# Editing a nanobody against a PspA/IM30 family protein

The target is a PspA/IM30 family protein from a Solirubrobacterales bacterium: MGIFGRGGSGGRERRAMRKHLEELDDLRRKNLGELGRMTVEMSREGSFDRRLLSEKAGEVASIDREADLVARGIEEGLSLEELEDLARREDGSSSAAAE

The starting binder is a nanobody (VHH): QVQLQESGGGLVQPGSSLRLSCAASGFTFDDETMHWVRQAPGKGPEWVSSISGSGGSTNYATSVKGRFSISRDNPSKTLYLQMNSLRPEDSAVYYCARGNNLVRLLAAEGLDYRGQGTQVTVSS

Predicted complex (target, then binder):
């Protein structure tokens, strides 16, 4: 069962996807701002912590990827189940039955 | 062999606080982004919060931001969720989960989980 439930309710599902995009945008802005602040502070201190920077940058990249998938699902009129299947294929996870 | 065990739930009145715990074993806890996810009756799972392996980065769903605080204690392999100003809509079973990154949350099924969960019920 997906996070938003299953079924062919296109209007409700599309509204949920748009709400999720708004949440992802908020998270993106927060994490980018934090990355910028961390980078400036590390520059002033003369010492960069690559692991922390990589963690934060990876979070932003993951947000961007999910936002792209959700936006594509809205544009293509996908159900939540179809969007979840698309996300699994894009990750390189096999969603195909063995056979 | 991965184990996650949630605790700390209960029946409380609106405005109350609770602190949930999640005991982890069977994996390198310090390296994993950890999440709290909740599921109300008849609804799909809803992502609540995440915290990076170091604890240096935390994120929250809009519905709980400002009221909930996630933390971790890496030496004891324990994840926490401090829930303040609880509302009836926070009633759910709460689960902890691990995941590669914060954003496989459109379908919480993509997170690698989980114990039995801990029930939080907020009612007057």
């Amino acid at each position: 069962m997906g996070i938003f439930g299953r079924g062919g309710s296109g209007g409700r599902e599309r509204r949920a996807m748009r709400k999720h995009l708004e949440e992802l945008d908020d998270l993106r802005r927060k994490n980018l701002g934090e990355l910028g602040r961390m980078t400036v502070e590390m520059s002033r201190e003369g010492s960069f912590d690559r692991r922390l920077l990589s963690e934060k940058a990876g979070e932003v990249a993951s947000i961007d990827r999910e936002a792209d998938l959700v936006a594509r699902g809205i544009e293509e009129g996908l159900s939540l189940e179809e969007l979840e299947d698309l996300a699994r294929r894009e990750d390189g996870s096999s969603s195909a039955a063995a056979e | 062999q991965v184990q996650l065990q949630e605790s700390g739930g209960g029946l409380v009145q609106p405005g109350s606080s609770l602190r949930l715990s999640c005991a982890a074993s069977g994996f390198t806890f310090d390296d994993e982004t950890m999440h709290w996810v909740r599921q109300a009756p008849g609804k799909g799972p809803e992502w609540v919060s995440s915290i990076s392996g170091s604890g240096g980065s935390t994120n929250y769903a809009t519905s709980v931001k400002g009221r909930f605080s996630i933390s971790r204690d890496n030496p004891s392999k324990t994840l926490y969720l401090q829930m303040n100003s609880l509302r009836p809509e926070d009633s759910a079973v709460y689960y902890c989960a691990r995941g590669n990154n914060l954003v496989r949350l459109l379908a919480a099924e993509g997170l690698d989980y989980r114990g039995q969960g801990t029930q939080v019920t907020v009612s007057s």

The site is largely helical and rich in charged residues. Binder CDR2 hydrogen-bonds to target Lys30, Asn31, Glu55, Lys56 and Glu59, while framework Trp47 rests on target Leu27. CDR3 reaches target His20, Glu66, Ala87 and Asp91. Numbering runs sequentially along each chain and follows no antibody scheme.

All structures and binding outcomes here are computed, not measured. Each step edits the template, meaning the best design so far.

## 1. V103K and L105N

Binder Val103 lies against target Glu66, while binder Leu105 has no stable partner. The predicted verdict on this variant is detrimental. No reliable binding pose emerges, and the template stays. Making two hydrophobic side chains polar may hinder the seating of CDR3.

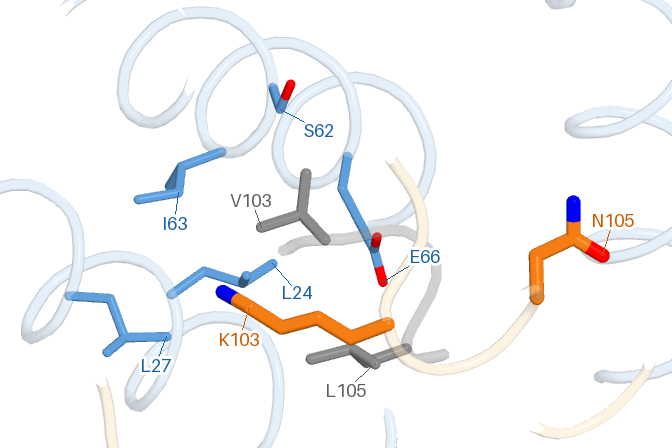
V103K and L105N overlaid on the template pose near target Leu24, Ile63 and Glu66, with old side chains gray, new ones orange and target residues blue. Throughout, dashed lines are the polar contacts of just the one model drawn; the text counts only contacts that most of the models share.

## 2. S54Y, V103N and R104N

Binder Ser54 hydrogen-bonds to target Glu55, and Val103 touches target Glu66. Binder Arg104 bonds to the backbone of target Ala87 and forms a salt bridge with target Asp91. This variant is predicted to bind more loosely than the template. Its placement is uncertain, and no single edit can be blamed.

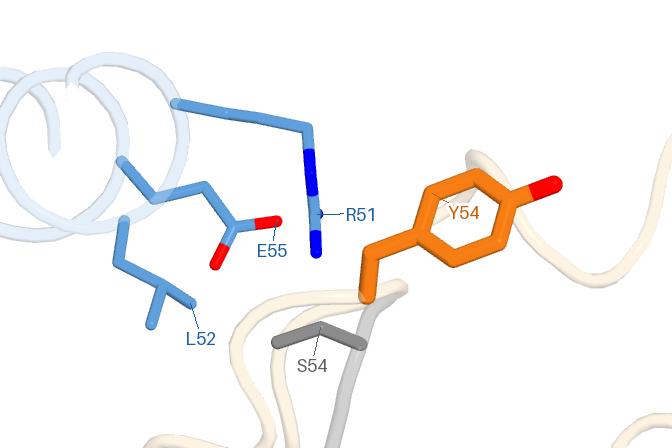
S54Y overlaid on the template pose beside target Arg51, Leu52 and Glu55.

## 3. S54N and V103S

Binder Ser54 and Val103 contact target Glu55 and Glu66, respectively. What these edits do to predicted binding is reduce it. The new contacts cannot be resolved, although a third loss with a polar residue at binder position 103 suggests a preference for hydrophobic character there.

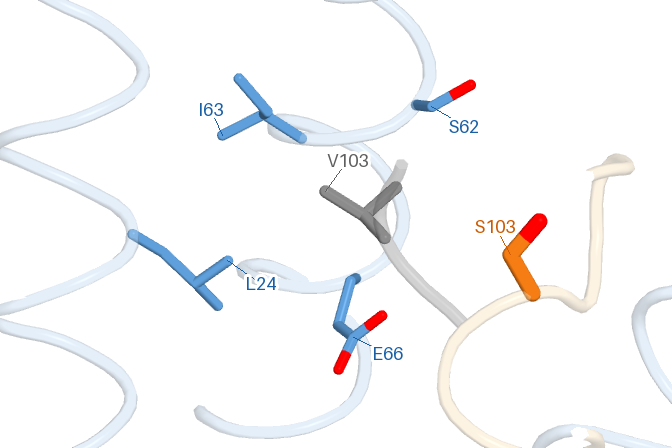
V103S overlaid on the template pose near target Leu24, Ile63 and Glu66.

## 4. N59D, L102D and L105I

Binder Asn59 rests on target Leu27 and hydrogen-bonds to target Lys30 and Asn31. Binder Leu102 grazes target Leu27 and Ile63, and binder Leu105 lacks a steady contact. The computed verdict is unfavorable. No dependable pose results; two added carboxylates may be poorly tolerated near the target's many glutamates.

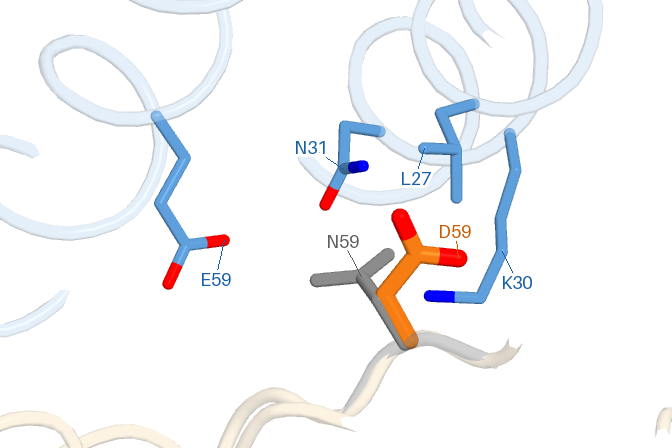
N59D overlaid on the template pose among target Leu27, Lys30, Asn31 and Glu59.

## 5. S54T, N101L and L102N

Binder Ser54 bonds to target Glu55, binder Asn101 has no consistent partner, and binder Leu102 brushes target Leu27 and Ile63. With these edits, the nanobody is expected to hold the target more loosely. Its pose is unresolved, so contacts cannot explain the loss.

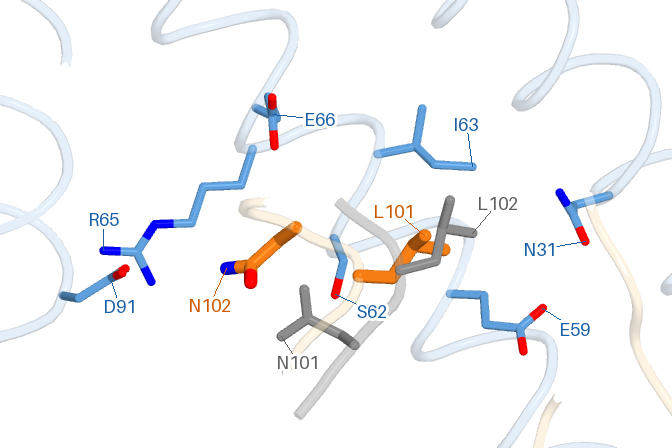
L102N and N101L overlaid on the template pose near target Ser62, Ile63, Arg65 and Glu66.

## 6. N59P and R104D

Binder Asn59 engages target Leu27, Lys30 and Asn31, while binder Arg104 engages target Ala87 and Asp91. The modelled effect is to reduce binding. The variant has no clear placement. Proline lacks the hydrogen-bonding side-chain amide, and aspartate could repel target Asp91, so either edit may contribute.

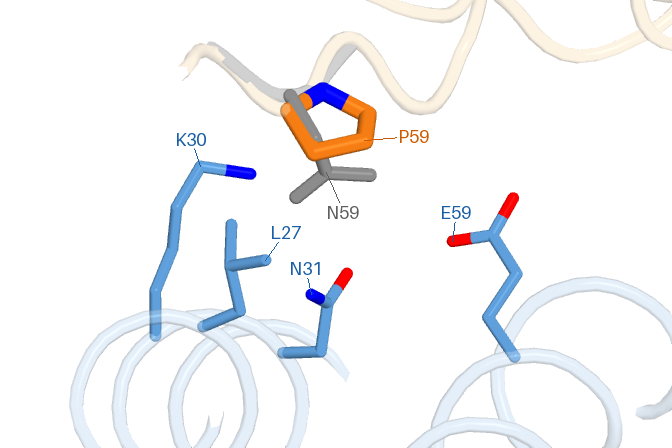
N59P overlaid on the template pose beside target Leu27, Lys30 and Asn31.

## 7. S52R, V103N and L106I

Binder Ser52 lightly touches target Glu55 and Glu59; binder Val103 and Leu106 sit against target Glu66 and His20, respectively. The predicted verdict is detrimental, and the starting design remains the template. Without a trustworthy pose, crowding at binder position 52 and polarity at 103 are only possible causes.

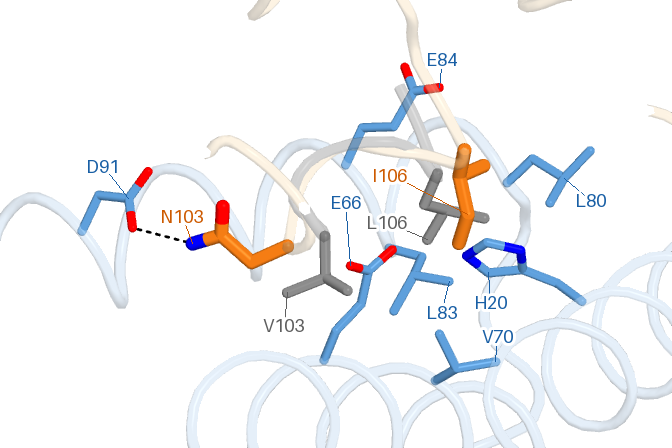
L106I and V103N with target His20, Glu66, Val70 and Leu83.

## 8. L102F, V103I and A108Y

Binder Leu102 skims target Leu27 and Ile63, binder Val103 meets target Glu66, and binder Ala108 makes no lasting contact. This variant is predicted to bind far more tightly and becomes the template.

In a shifted pose, binder Phe102 lies against target Ile63 and Glu66, and both it and Ile103 form backbone hydrogen bonds with that glutamate. Binder Tyr108 only grazes target Glu84, while binder Asp30 gains a backbone hydrogen bond with target Arg51. Larger hydrophobic side chains plausibly settle CDR3 against the helix, though the three edits are not separated.

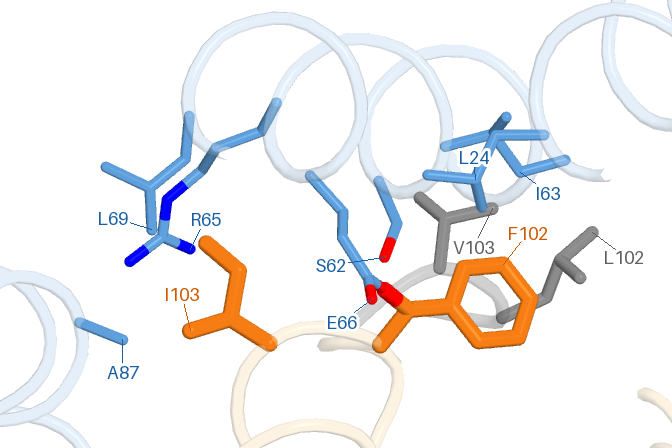
L102F and V103I near target Leu24, Ile63 and Glu66, with the old binder overlaid on the new pose.

## 9. S52H and S54Y

Both binder serines now hydrogen-bond to target Glu55. What the pair of edits does to computed binding is reduce it sharply. No credible pose remains. Replacing both small hydroxyl side chains with rings may dismantle the hydrogen bonding around that glutamate.

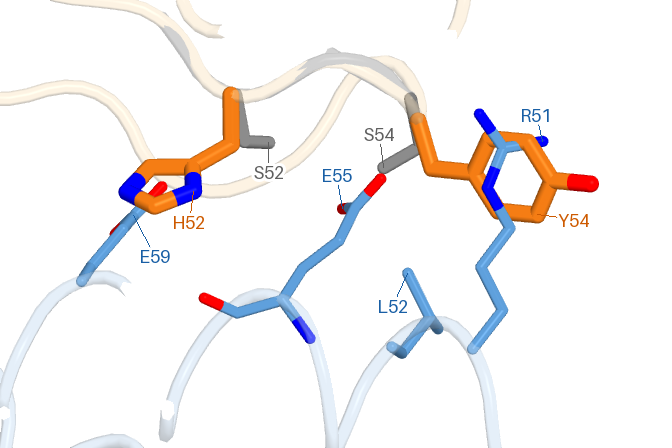
S52H and S54Y overlaid on the template pose near target Arg51, Glu55 and Glu59.

## 10. S54Y and N101Q

Binder Ser54 touches target Arg51 and bonds to target Glu55; binder Asn101 now hydrogen-bonds to target Asp91. The predicted verdict is beneficial, and both edits carry forward.

The pose moves. Binder Tyr54 hydrogen-bonds to target Asp49 and lies across target Asp49, Arg51 and Leu52, while binder Gln101 only brushes target Ser62 and Arg65. A salt bridge from binder Asp31 to target Arg51 replaces the bond from binder Asp30, and binder Gly55 gains a backbone bond to target Glu55. The ring's broader contact probably helps. Its earlier losses may reflect the accompanying edits, notably S52H in step 9.

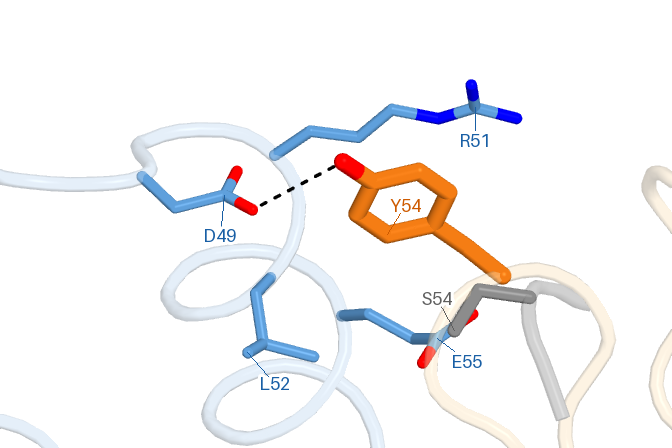
S54Y with target Asp49, Arg51, Leu52 and Glu55.

## 11. S57T and Q101E

Binder Ser57 hydrogen-bonds to target Lys56 and Glu59, and binder Gln101 lightly contacts target Ser62 and Arg65. This variant is modelled to bind much more loosely.

The binder shifts, and its Thr57 touches target Glu59 without either hydrogen bond. Binder Glu101 gains a salt bridge with target Arg65 but sits near target Asp91. The lost bonds and charge repulsion likely outweigh the new pairing.

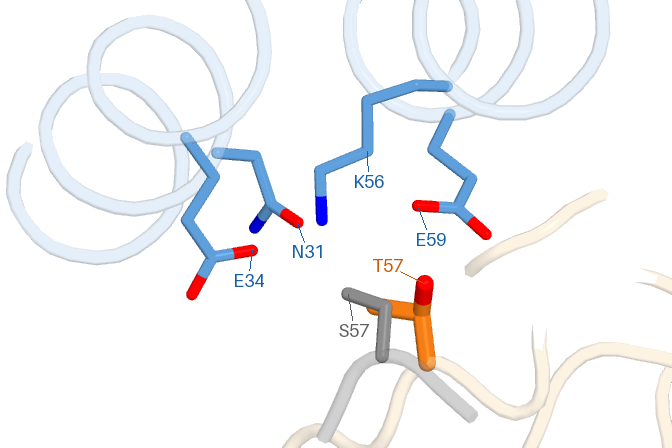
S57T with target Asn31, Glu34, Lys56 and Glu59.

## 12. G53R, S57A and T58Q

Binder Gly53 grazes target Glu55, binder Ser57 bonds to target Lys56 and Glu59, and binder Thr58 bonds through its backbone to target Lys30. The expected effect on binding is a large reduction.

Binder Arg53 and Gln58 keep their predecessors' contacts, but Ala57 loses both hydrogen bonds. As the pose shifts, binder Gly56 gains backbone bonds, while binder Asp31 and Tyr54 lose their links to target Arg51 and Asp49, respectively. Together with step 11, this suggests that the binder's Ser57 hydroxyl helps position CDR2.

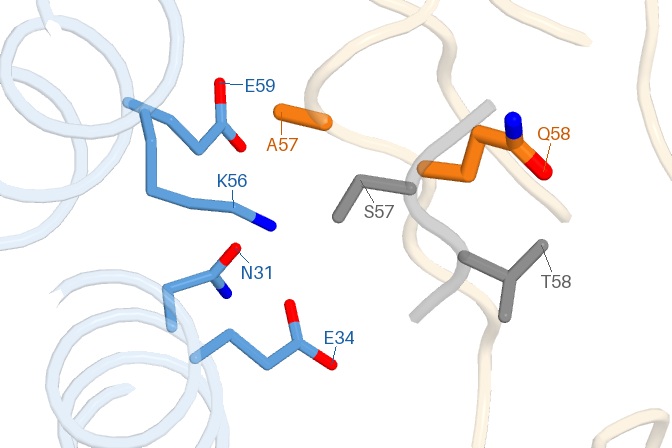
S57A and T58Q with target Asn31, Glu34, Lys56 and Glu59.

## 13. F102Y and R104Y

In the current template, binder Phe102 has a backbone bond to target Ser62 and rests on target Asp91. Binder Arg104 has only a backbone bond to target Glu66. The computed verdict is favorable, and the variant becomes the template.

Binder Tyr102 nestles against target Arg65, Glu66, Leu69 and Ala87. Binder Tyr104 retains the backbone bond, covers target His20, Glu23, Leu24 and Glu66, and hydrogen-bonds to Glu23. Binder Leu105 gains contact with target Leu69 and Ala87, and binder Leu106 with target Arg88. Tyrosine probably suits this mixed surface by pairing a broad ring with a polar tip.

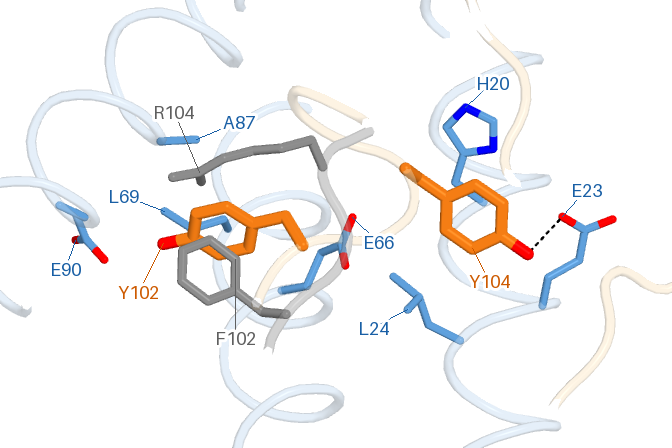
R104Y and F102Y near target His20, Glu23, Glu66 and Leu69, with the old binder overlaid on the new pose.

## 14. Q101R and Y104I

Binder Gln101 now has a backbone bond to target Ser62 and leans on target Arg65; binder Tyr104 spans target His20, Glu23, Leu24 and Glu66. The edited nanobody is predicted to bind far more loosely. It cannot be placed reliably. Isoleucine lacks the ring and hydroxyl, and arginine may repel target Arg65.

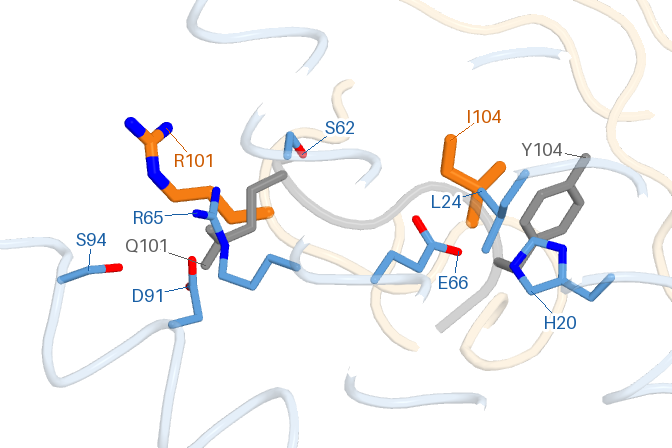
Q101R and Y104I with target His20, Leu24, Arg65 and Glu66.

## 15. Q101Y, Y102T and L105Q

Binder Gln101 and Tyr102 together contact target Ser62, Arg65, Glu66, Leu69 and Ala87. Binder Leu105 sits among target Glu66, Leu69, Val70, Leu83 and Ala87. What these edits do to predicted binding is weaken it greatly. No convincing pose is found; losing a ring and putting an amide into a hydrophobic patch are plausible causes.

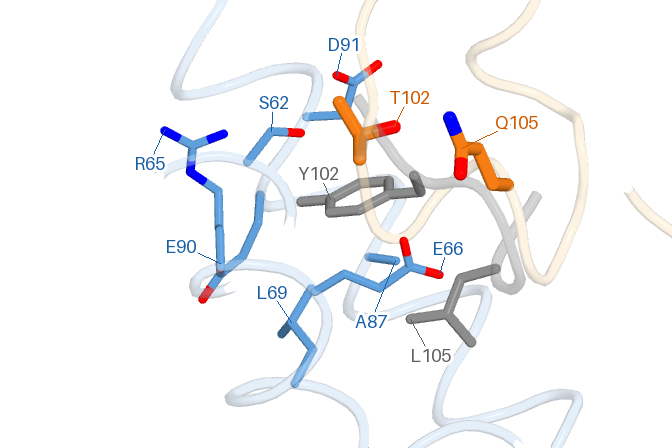
L105Q and Y102T overlaid on the template pose near target Arg65, Glu66, Leu69 and Ala87.

## 16. Q101N and Y102R

Binder Gln101 meets target Ser62 and Arg65, and binder Tyr102 covers target Arg65, Glu66, Leu69 and Ala87. The predicted verdict is strongly detrimental.

Binder Arg102 forms a salt bridge with target Asp91 in an altered pose, and binder Asn101 scarcely reaches target Ser62. Binder Ile103 loses its bond to target Glu66, binder Tyr104 loses its contact with target His20 and its bond to Glu23, and binder Glu109 approaches target Glu84. The salt bridge apparently cannot repay this wider disruption.

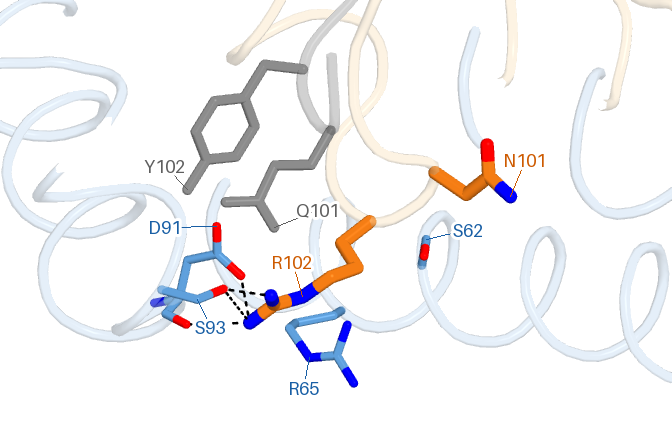
Y102R and Q101N near target Ser62, Arg65 and Asp91, with the old binder overlaid on the new pose.

## The resulting design and the target's preferences

The best design comes from step 13 and is predicted to bind far better than the start, with a confidently modelled interface. It carries S54Y, N101Q, L102Y, V103I, R104Y and A108Y.

Its sequence is: QVQLQESGGGLVQPGSSLRLSCAASGFTFDDETMHWVRQAPGKGPEWVSSISGYGGSTNYATSVKGRFSISRDNPSKTLYLQMNSLRPEDSAVYYCARGNQYIYLLAYEGLDYRGQGTQVTVSS

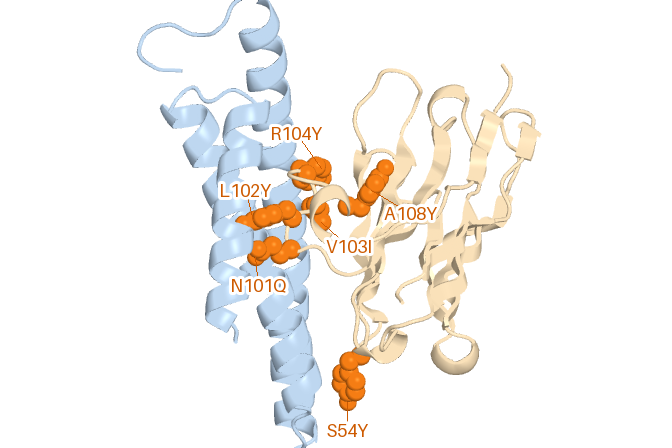
The whole complex, with the target pale blue, the binder pale orange and side chains that differ from the start as orange spheres.

In binder CDR2, the predictions favor serines at 52 and 57 for hydrogen bonds to target Glu55, Lys56 and Glu59. They also favor binder Tyr54 against target Asp49, Arg51 and Leu52, and binder Asn59 beside target Lys30 and Asn31.

In binder CDR3, they favor neutral glutamine at 101, tyrosines at 102 and 104, and aliphatic side chains at 103, 105 and 106. This loop covers target Leu24, Leu69, Val70, Leu83 and Ala87 while its backbone bonds to target Glu66. Binder Asp31 and Glu109 add salt bridges to target Arg51 and Arg88, respectively.

The predictions disfavor bulk at binder position 52, replacement of Ser57, polar residues at 103 or 105, and new charges at 101 or 102, even where a salt bridge forms. Because every step combines edits, these preferences for individual positions remain inferences.